Substitutions in an antibody Fv against nitrogen fixation protein NifT

Target, NifT: MKVMIRRNAAGELSAYVPKKDLEEPIVSQEKPEMWGGTVTLANGWQLVLPEMAEGTTLPITVDARKLAGSDD

Starting Fv, with VH and VL each numbered sequentially: VH: EVQLVQSGAEVKKPGSSVKVSCKASGGTFSKSLISWVRQAPGQGLEWMGGIVPDYGIINYAQKFQGRVTITADESTSTAYMELSSLRSEDTAVYYCARLNLLTGNGLDSWGQGTLVTVSS VL: NFMLTQPHSVSESPGKTVTISCTRSSGNISDNYVYWYQQRPGSAPTTVIYRDDERPSGVPDRFSGSIDSSSNSASLTISGLKTEDEADYYCQSEDDTPGIRVFGGGTKLTVL

Computed backbone of the complex, before any changes:
């Protein structure tokens, strides 16, 4: 699904999901740099994010996979 | 760079089951979306389901829910699709296809296909 | 569930341009990525466009993808047609239910 990774007005990393008109803060990360691993959103969603080149700037839209069994 | 090699063709009787294997080589398996797609003779592509081995995500198309089981073995880099209660309309070429979730520009790689013939 | 509708067949002469449409029946085409696959007879499909408009390495730049939100459709455009482009072409997108994927019915391209 399309997910835009960006910083919100508070400067926090967030995921915007246009399909759901939903924006949630990223509250934990499998990888320190978030890319190439799972992130957890404040609503309980878990997303697999792709690896990205070093120095990838935000905002950026990626194809992310929502893990089954994460809260809808 | 990744190659998907599938198990050989099978001839099955109605009511039986078939299990097709898909072995990945030359790349990562664990954070890949492995999809199973079939194509009946002269027909289009039909998505059956998929798995992400590292995270255990399995989704099935509603049409196959209850008849299809998709599994993965990370130690052998092999995915499996098992279809039960076979009917003549299940005669098709069955493909596995891989999307690398880690590359960001992930490319589907397709296996060579496995012909499953269901005849009485 | 939704459907992706493609023309059954299209044809055009070598050197010309063809556009293959892919119309989504419900939900917004722009909310999920569209992929395009090429399949020659007797062969497995190959990806020619991913993420709406991106080309894999090795796919000629005469292949392009686009999205039209107003018609709720995606398009594959092939310019400078060659006889080797004669194949079946499928679009694919994700269902509104995450993790479910849907193929279009396919389009047979003939290069005359």
């Amino acid at each position: 699904m399309k997910v835009m990774i960006r910083r919100n007005a508070a400067g926090e990393l967030s995921a915007y999901v246009p399909k759901k008109d939903l924006e949630e803060p990223i509250v934990s990360q499998e990888k320190p740099e978030m890319w190439g691993g799972t992130v957890t959103l404040a609503n309980g969603w878990q997303l697999v994010l792709p690896e990205m080149a070093e120095g990838t700037t935000l905002p950026i839209t990626v194809d992310a996979r929502k893990l089954a069994g994460s809260d809808d | 760079e990744v190659q998907l090699v599938q198990s050989g063709a099978e001839v099955k009787k109605p009511g039986s089951s078939v299990k097709v294997s898909c072995k990945a080589s030359g790349g990562t398996f664990s954070k890949s979306l492995i999809s199973w797609v079939r194509q009946a003779p002269g027909q289009g592509l039909e998505w059956m389901g998929g798995i992400v081995p590292d995270y255990g995500i399995i989704n099935y198309a509603q049409k196959f829910q209850g008849r299809v089981t998709i599994t993965a073995d990370e130690s052998t880099s092999t995915a499996y699709m098992e279809l039960s209660s076979l009917r003549s309309e299940d005669t098709a070429v069955y493909y596995c296809a891989r999307l690398n979730l880690l590359t960001g520009n992930g490319l589907d790689s397709w296996g060579q296909g496995t012909l499953v013939t269901v005849s009485s | 569930n939704f459907m992706l509708t493609q023309p059954h067949s299209v044809s055009e002469s070598p050197g010309k341009t063809v556009t293959i449409s892919c119309t989504r029946s419900s939900g917004n085409i722009s909310d999920n990525y569209v992929y395009w696959y090429q399949q020659r007879p007797g062969s497995a499909p190959t990806t020619v466009i991913y993420r709406d408009d991106e080309r894999p390495s090795g796919v000629p730049d005469r292949f392009s993808g686009s999205i039209d939100s107003s018609s709720n459709s995606a398009s594959l455009t092939i310019s400078g047609l060659k006889t080797e482009d004669e194949a079946d072409y499928y679009c694919q997108s994700e269902d509104d239910t995450p993790g479910i994927r849907v193929f279009g019915g396919g389009t047979k391209l003939t290069v005359l």

All structures and outcomes here are computed predictions, and none has been tested by experiment.

1. Is the VH L102->K mutant, in CDR-H3, a stronger binder than the starting design? Result: No, it is predicted to be weaker. The leucine rests against target G36 and E51, and its backbone hydrogen-bonds to that of E51. The mutant cannot be placed reliably on the target, so its contacts offer no explanation. L102 stays.

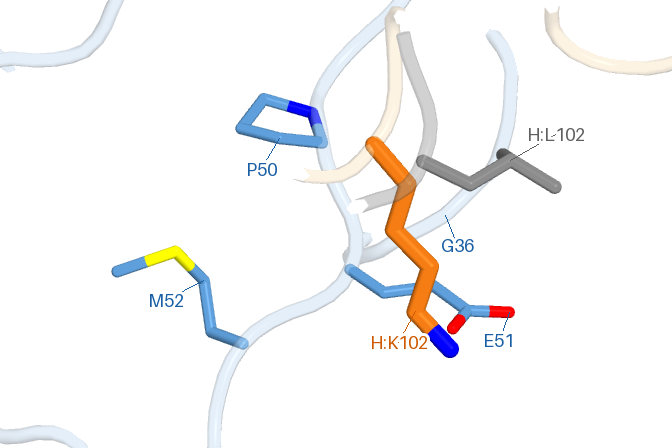
VH L102->K is overlaid on the earlier pose, with the old side chain gray, the new one orange and target G36, P50, E51 and M52 blue. Only one of the repeated predictions is pictured each time, with dashes for its possible hydrogen bonds; a bond that most other predictions lack is treated as absent in the text.

2. Could VL R101->L, in CDR-L3, boost binding to the target? Result: Yes, predicted binding improves greatly. The arginine sits near target R65, another positive charge, whereas leucine makes no lasting target contact. Relief of repulsion is the likely cause, though the pose also shifts: VL Y33 gains a hydrogen bond to target D63, the VL S30 backbone gains one to target K19, and VH Y55 loses one to target T38. This mutant becomes the best design so far and the basis for comparison.

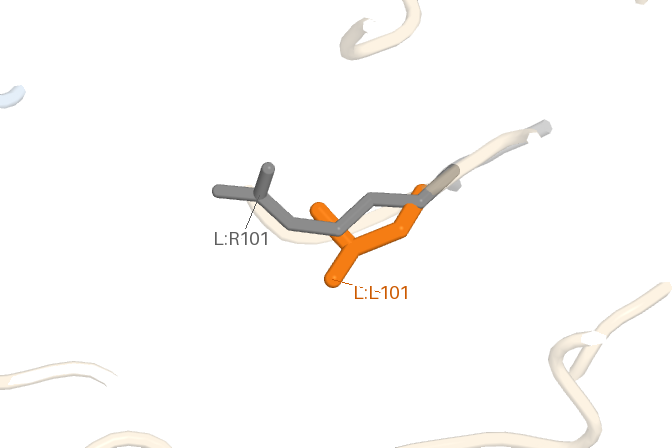
VL R101->L is shown in the new pose, with no target residue near enough to draw.

3. Does VH Y55->D, in CDR-H2, push affinity up or down? Result: Far down, by prediction. Tyrosine hydrogen-bonds to target E30 and lies against target T38 and L67. Aspartate trades all of this for a hydrogen bond to the backbone of target A68. A short, charged side chain seems a poor cover for this partly nonpolar patch, and it is not kept.

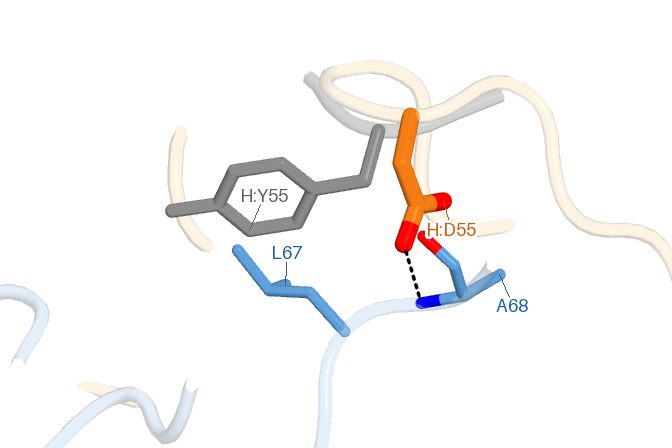
VH Y55->D is shown in the new pose beside target L67 and A68.

4. Is VH Y55->F expected to increase affinity? Result: No, a decrease is expected. Phenylalanine keeps the ring against target T38 and L67 but lacks the hydroxyl that bonds to target E30. Nearby, VH I57 loses its contact with L67. The hydroxyl appears to add something the ring alone cannot, so Y55 stays.

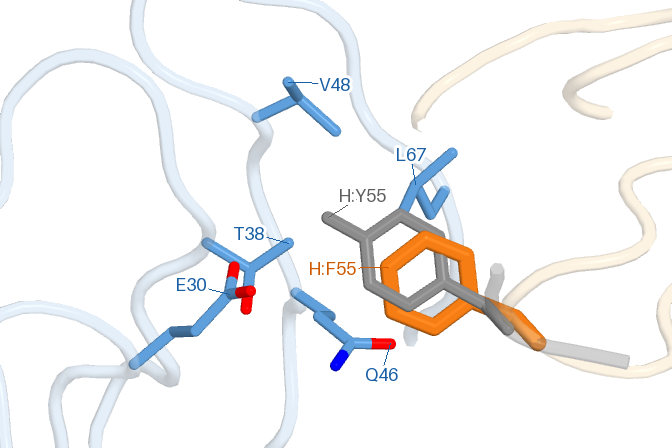
VH Y55->F is shown with target E30, T38, Q46, V48 and L67.

5. Is the VH Y55->L mutant a stronger binder? Result: No, it is modelled as much weaker and is set aside. Leucine still meets target L67 but loses both the bond to target E30 and the packing against target T38. Comparison with phenylalanine suggests that being hydrophobic is not enough, and that the reach of the ring matters.

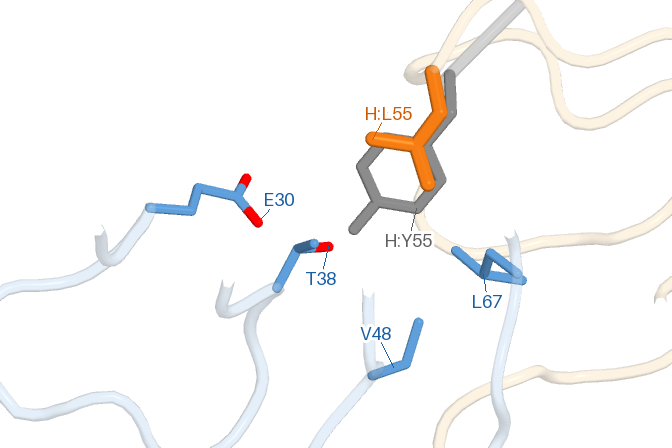
VH Y55->L is shown with target E30, T38, V48 and L67.

6. Could VH Y55->P strengthen binding? Result: No, computed binding falls sharply. Like leucine, proline keeps target L67 and gives up target E30 and T38. VH D54 also ends up near the like charge of E30, and proline may constrain the loop's backbone. Tyrosine is retained.

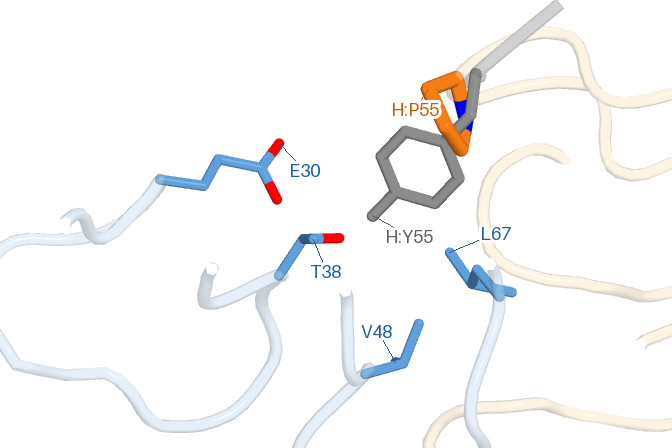
VH Y55->P is shown with target E30, T38, V48 and L67.

7. Which way does VH Y55->M move affinity? Result: Down, in the prediction. Methionine only grazes target T38, Q46 and L67 and makes no bond to target E30. It costs less than aspartate, leucine or proline, perhaps because, like phenylalanine, it still reaches T38. The best design so far keeps Y55.

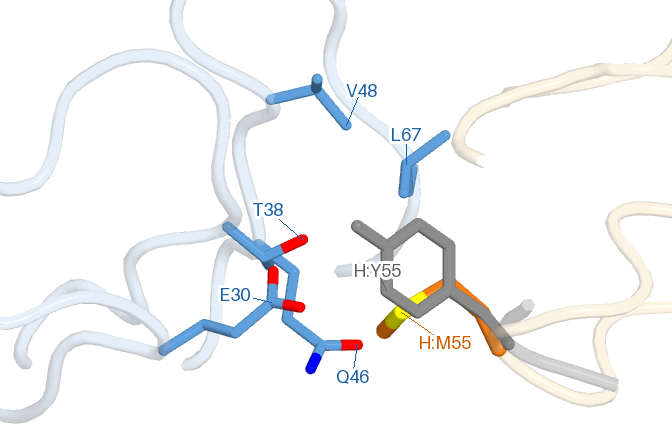
VH Y55->M is shown with target E30, T38, Q46, V48 and L67.

8. Is VH K31->H, in CDR-H1, expected to raise affinity? Result: No, a drop is expected. Lysine's salt bridge with target E30 becomes a hydrogen bond. Histidine is shorter and mostly uncharged at neutral pH, which probably makes it a poorer partner for the carboxylate. The lysine stays.

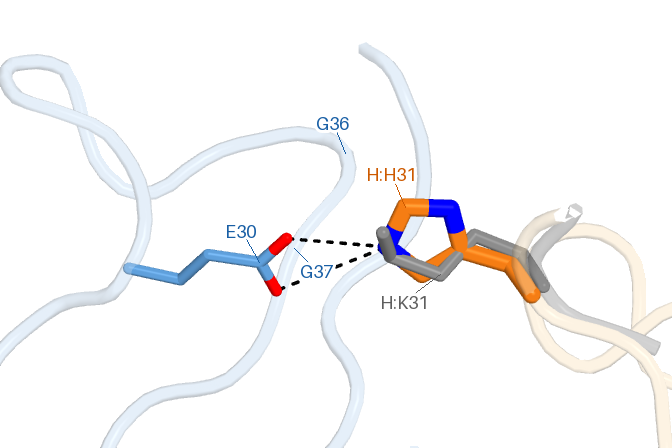
VH K31->H is shown with target E30, G36 and G37.

9. Does the VL R51->N mutant, in CDR-L2, bind more tightly? Result: No, it is predicted to bind about as well. Arginine forms a salt bridge with target D63, which asparagine scarcely reaches. Meanwhile VL Y35 gains a hydrogen bond to target R65, which may offset the loss. The substitution is not carried forward.

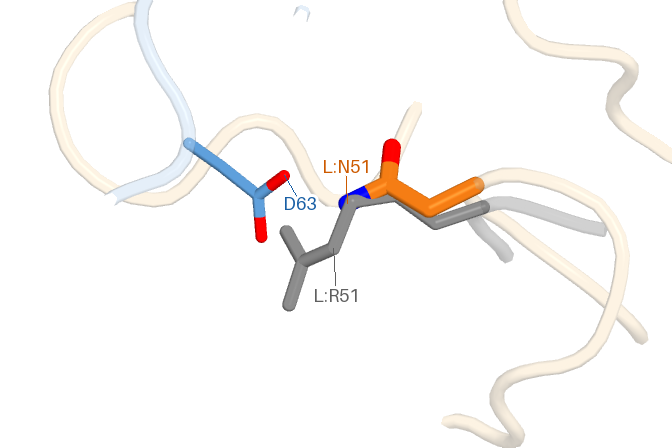
VL R51->N is shown with target D63.

10. Could VH N59->I, in CDR-H2, boost binding? Result: No, predicted binding stays about level. Asparagine brushes target A68, and isoleucine settles more closely against it. Alanine offers little surface to bury, which may be why the closer contact brings no clear gain. N59 remains.

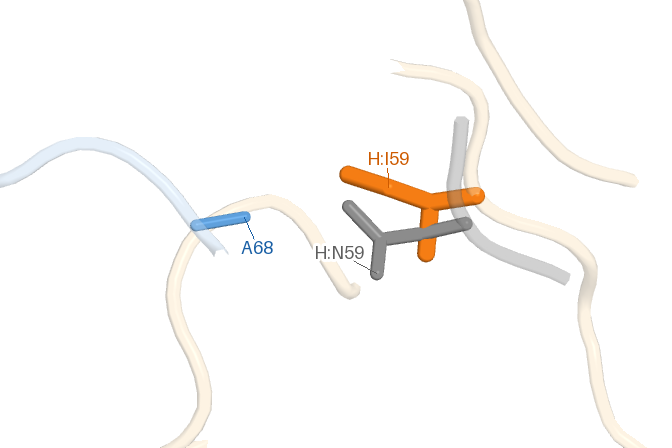
VH N59->I is shown with target A68.

11. Does VL Y33->H, in CDR-L1, push affinity up or down? Result: Down, as modelled. Tyrosine both presses against target D63 and hydrogen-bonds to it, while the shorter histidine makes only glancing contact. The salt bridge from VL R51 to D63 goes too. A new one between VL D31 and target K19 apparently fails to compensate, and Y33 is kept.

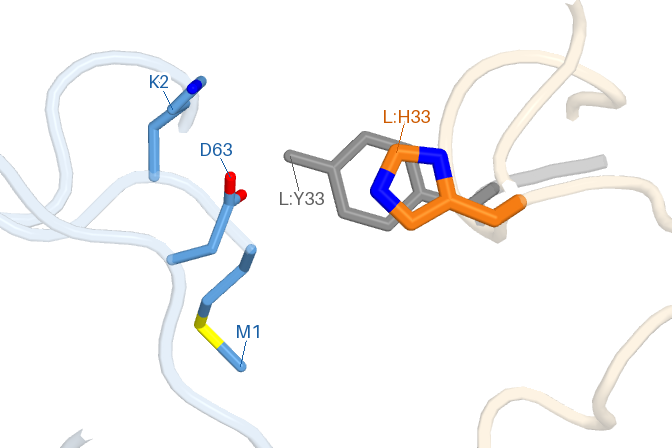
VL Y33->H is shown with target M1, K2 and D63.

12. Is VH K31->T, in CDR-H1, expected to increase affinity? Result: No, a large decrease is expected. The salt bridge to target E30 disappears, threonine finds no stable partner, and the pose moves. Lysine, histidine and threonine thus rank in the order of their hold on E30: salt bridge, hydrogen bond, nothing. That suggests the lysine, which stays, is an anchor.

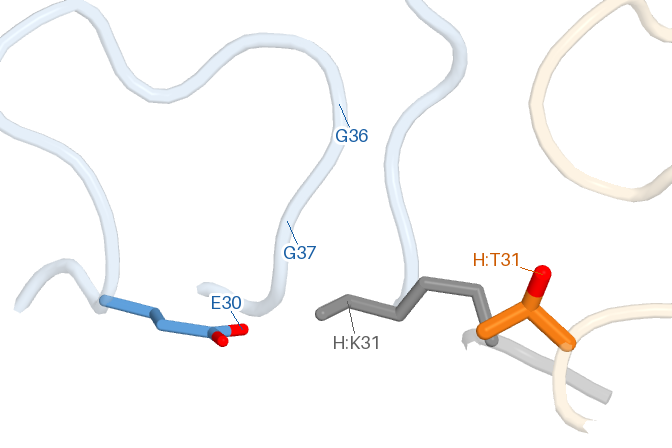
VH K31->T is shown with target E30, G36 and G37.

13. Is the VH L102->F mutant, in CDR-H3, a stronger binder? Result: No, it is predicted to be weaker. Phenylalanine keeps leucine's contacts with target G36 and E51, adds target G37 and V48, and makes a backbone hydrogen bond with E51. However, the pose changes and VH K31 loses its salt bridge to target E30. Fitting the larger ring seems to cost more than the local contacts repay, so leucine stays.

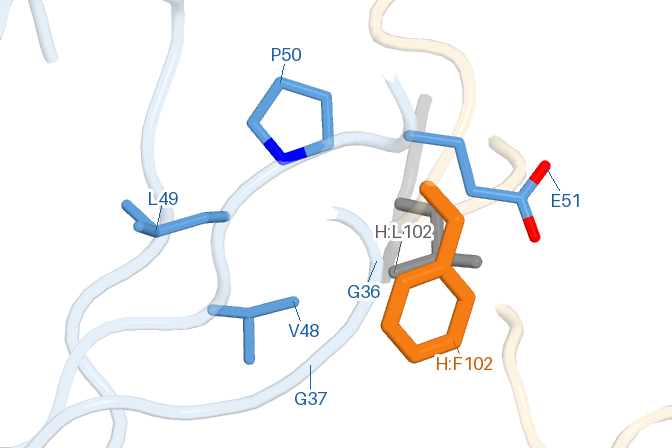
VH L102->F is shown with target G36, G37, V48, L49, P50 and E51.

14. Could VL P98->Y, in CDR-L3, improve binding? Result: No, computed binding drops steeply. Proline nestles against target K66, L67 and A68, whereas tyrosine lies on target R65 and K66. Despite some new CDR-H3 contacts, hydrogen bonds are lost from VH Y55 to target E30, VL S30 to target K19 and VL Y33 to target D63. Compact, rigid proline probably helps the whole interface seat, and it is retained.

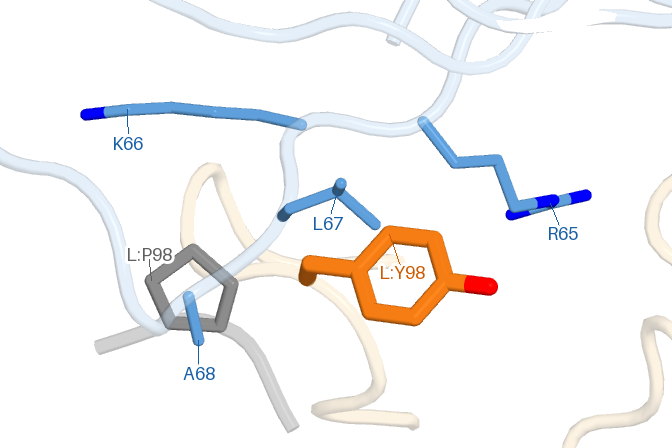
VL P98->Y is shown with target R65, K66, L67 and A68.

15. Does VH G104->Q, in CDR-H3, move affinity up or down? Result: Up, by prediction. Glycine has no side chain and no consistent target contact, while glutamine reaches target D63 and R65, plausibly filling unused space with a polar group suited to these charged neighbours. VL E54 also no longer sits near the like charge of D63. This mutant is now the best design so far.

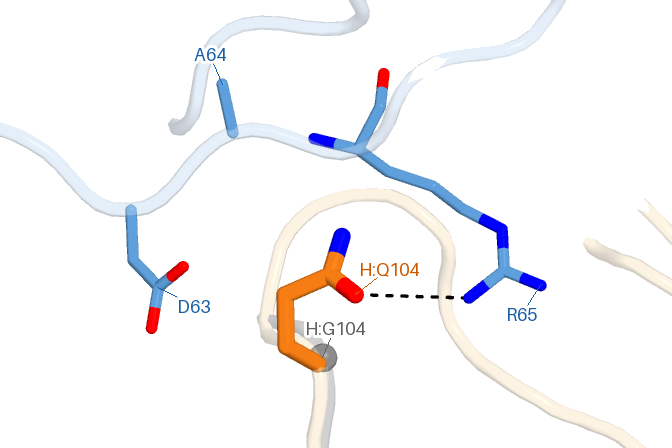
VH G104->Q is shown with target D63, A64 and R65.

16. Is VH L99->E, in CDR-H3, expected to increase affinity? Result: Yes, an increase is expected. Leucine merely leans on target R65, whereas glutamate forms a salt bridge with it. VH Q104 also gains a hydrogen bond to the backbone of target D63. Pairing the arginine's charge appears to be worth more than nonpolar contact here, and the substitution is kept.

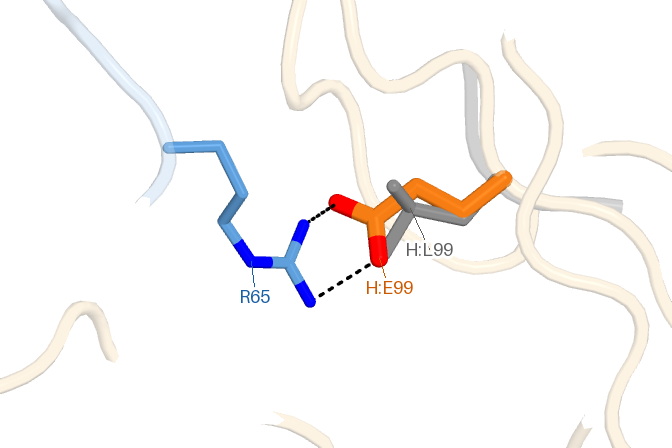
VH L99->E is shown with target R65.

The best design overall carries VL R101->L, VH G104->Q and VH L99->E, and is predicted to bind far better than the start: VH: EVQLVQSGAEVKKPGSSVKVSCKASGGTFSKSLISWVRQAPGQGLEWMGGIVPDYGIINYAQKFQGRVTITADESTSTAYMELSSLRSEDTAVYYCARENLLTQNGLDSWGQGTLVTVSS VL: NFMLTQPHSVSESPGKTVTISCTRSSGNISDNYVYWYQQRPGSAPTTVIYRDDERPSGVPDRFSGSIDSSSNSASLTISGLKTEDEADYYCQSEDDTPGILVFGGGTKLTVL

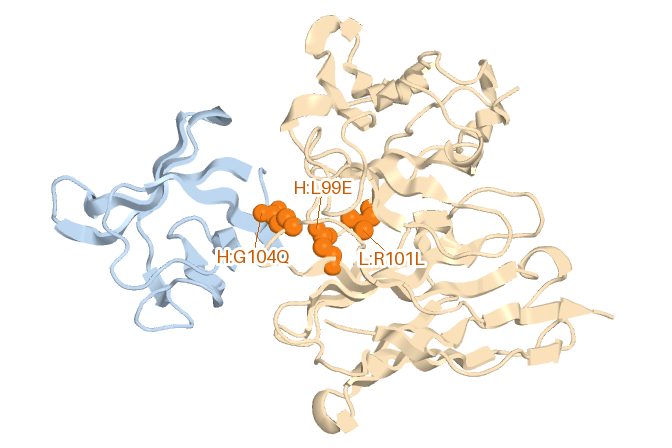
The final complex is shown with the target pale blue, the binder pale orange and the side chains that differ from the start as orange spheres.

Against NifT, the predictions favor a binder that complements the charge of target R65. That means acidic side chains at VH 99 and VL 94, both of which form salt bridges with it, and an uncharged one at VL 101. Beside these, they favor glutamine at VH 104 and tyrosine at VL 33 to hydrogen-bond with target D63. Target E30 is best served by lysine at VH 31 and tyrosine at VH 55, whose ring also covers target T38 and L67. Leucine at VH 102 and proline at VL 98 supply compact nonpolar packing, while VL 51 and VH 59 tolerate the substitutions tried.

The predictions argue against a positive charge beside target R65, lysine at VH 102, and replacements that loosen the hold of VH 31, VH 55 or VL 33. They also disfavor bulky rings at VH 102 or VL 98, where new local contacts come with the loss of polar bonds elsewhere.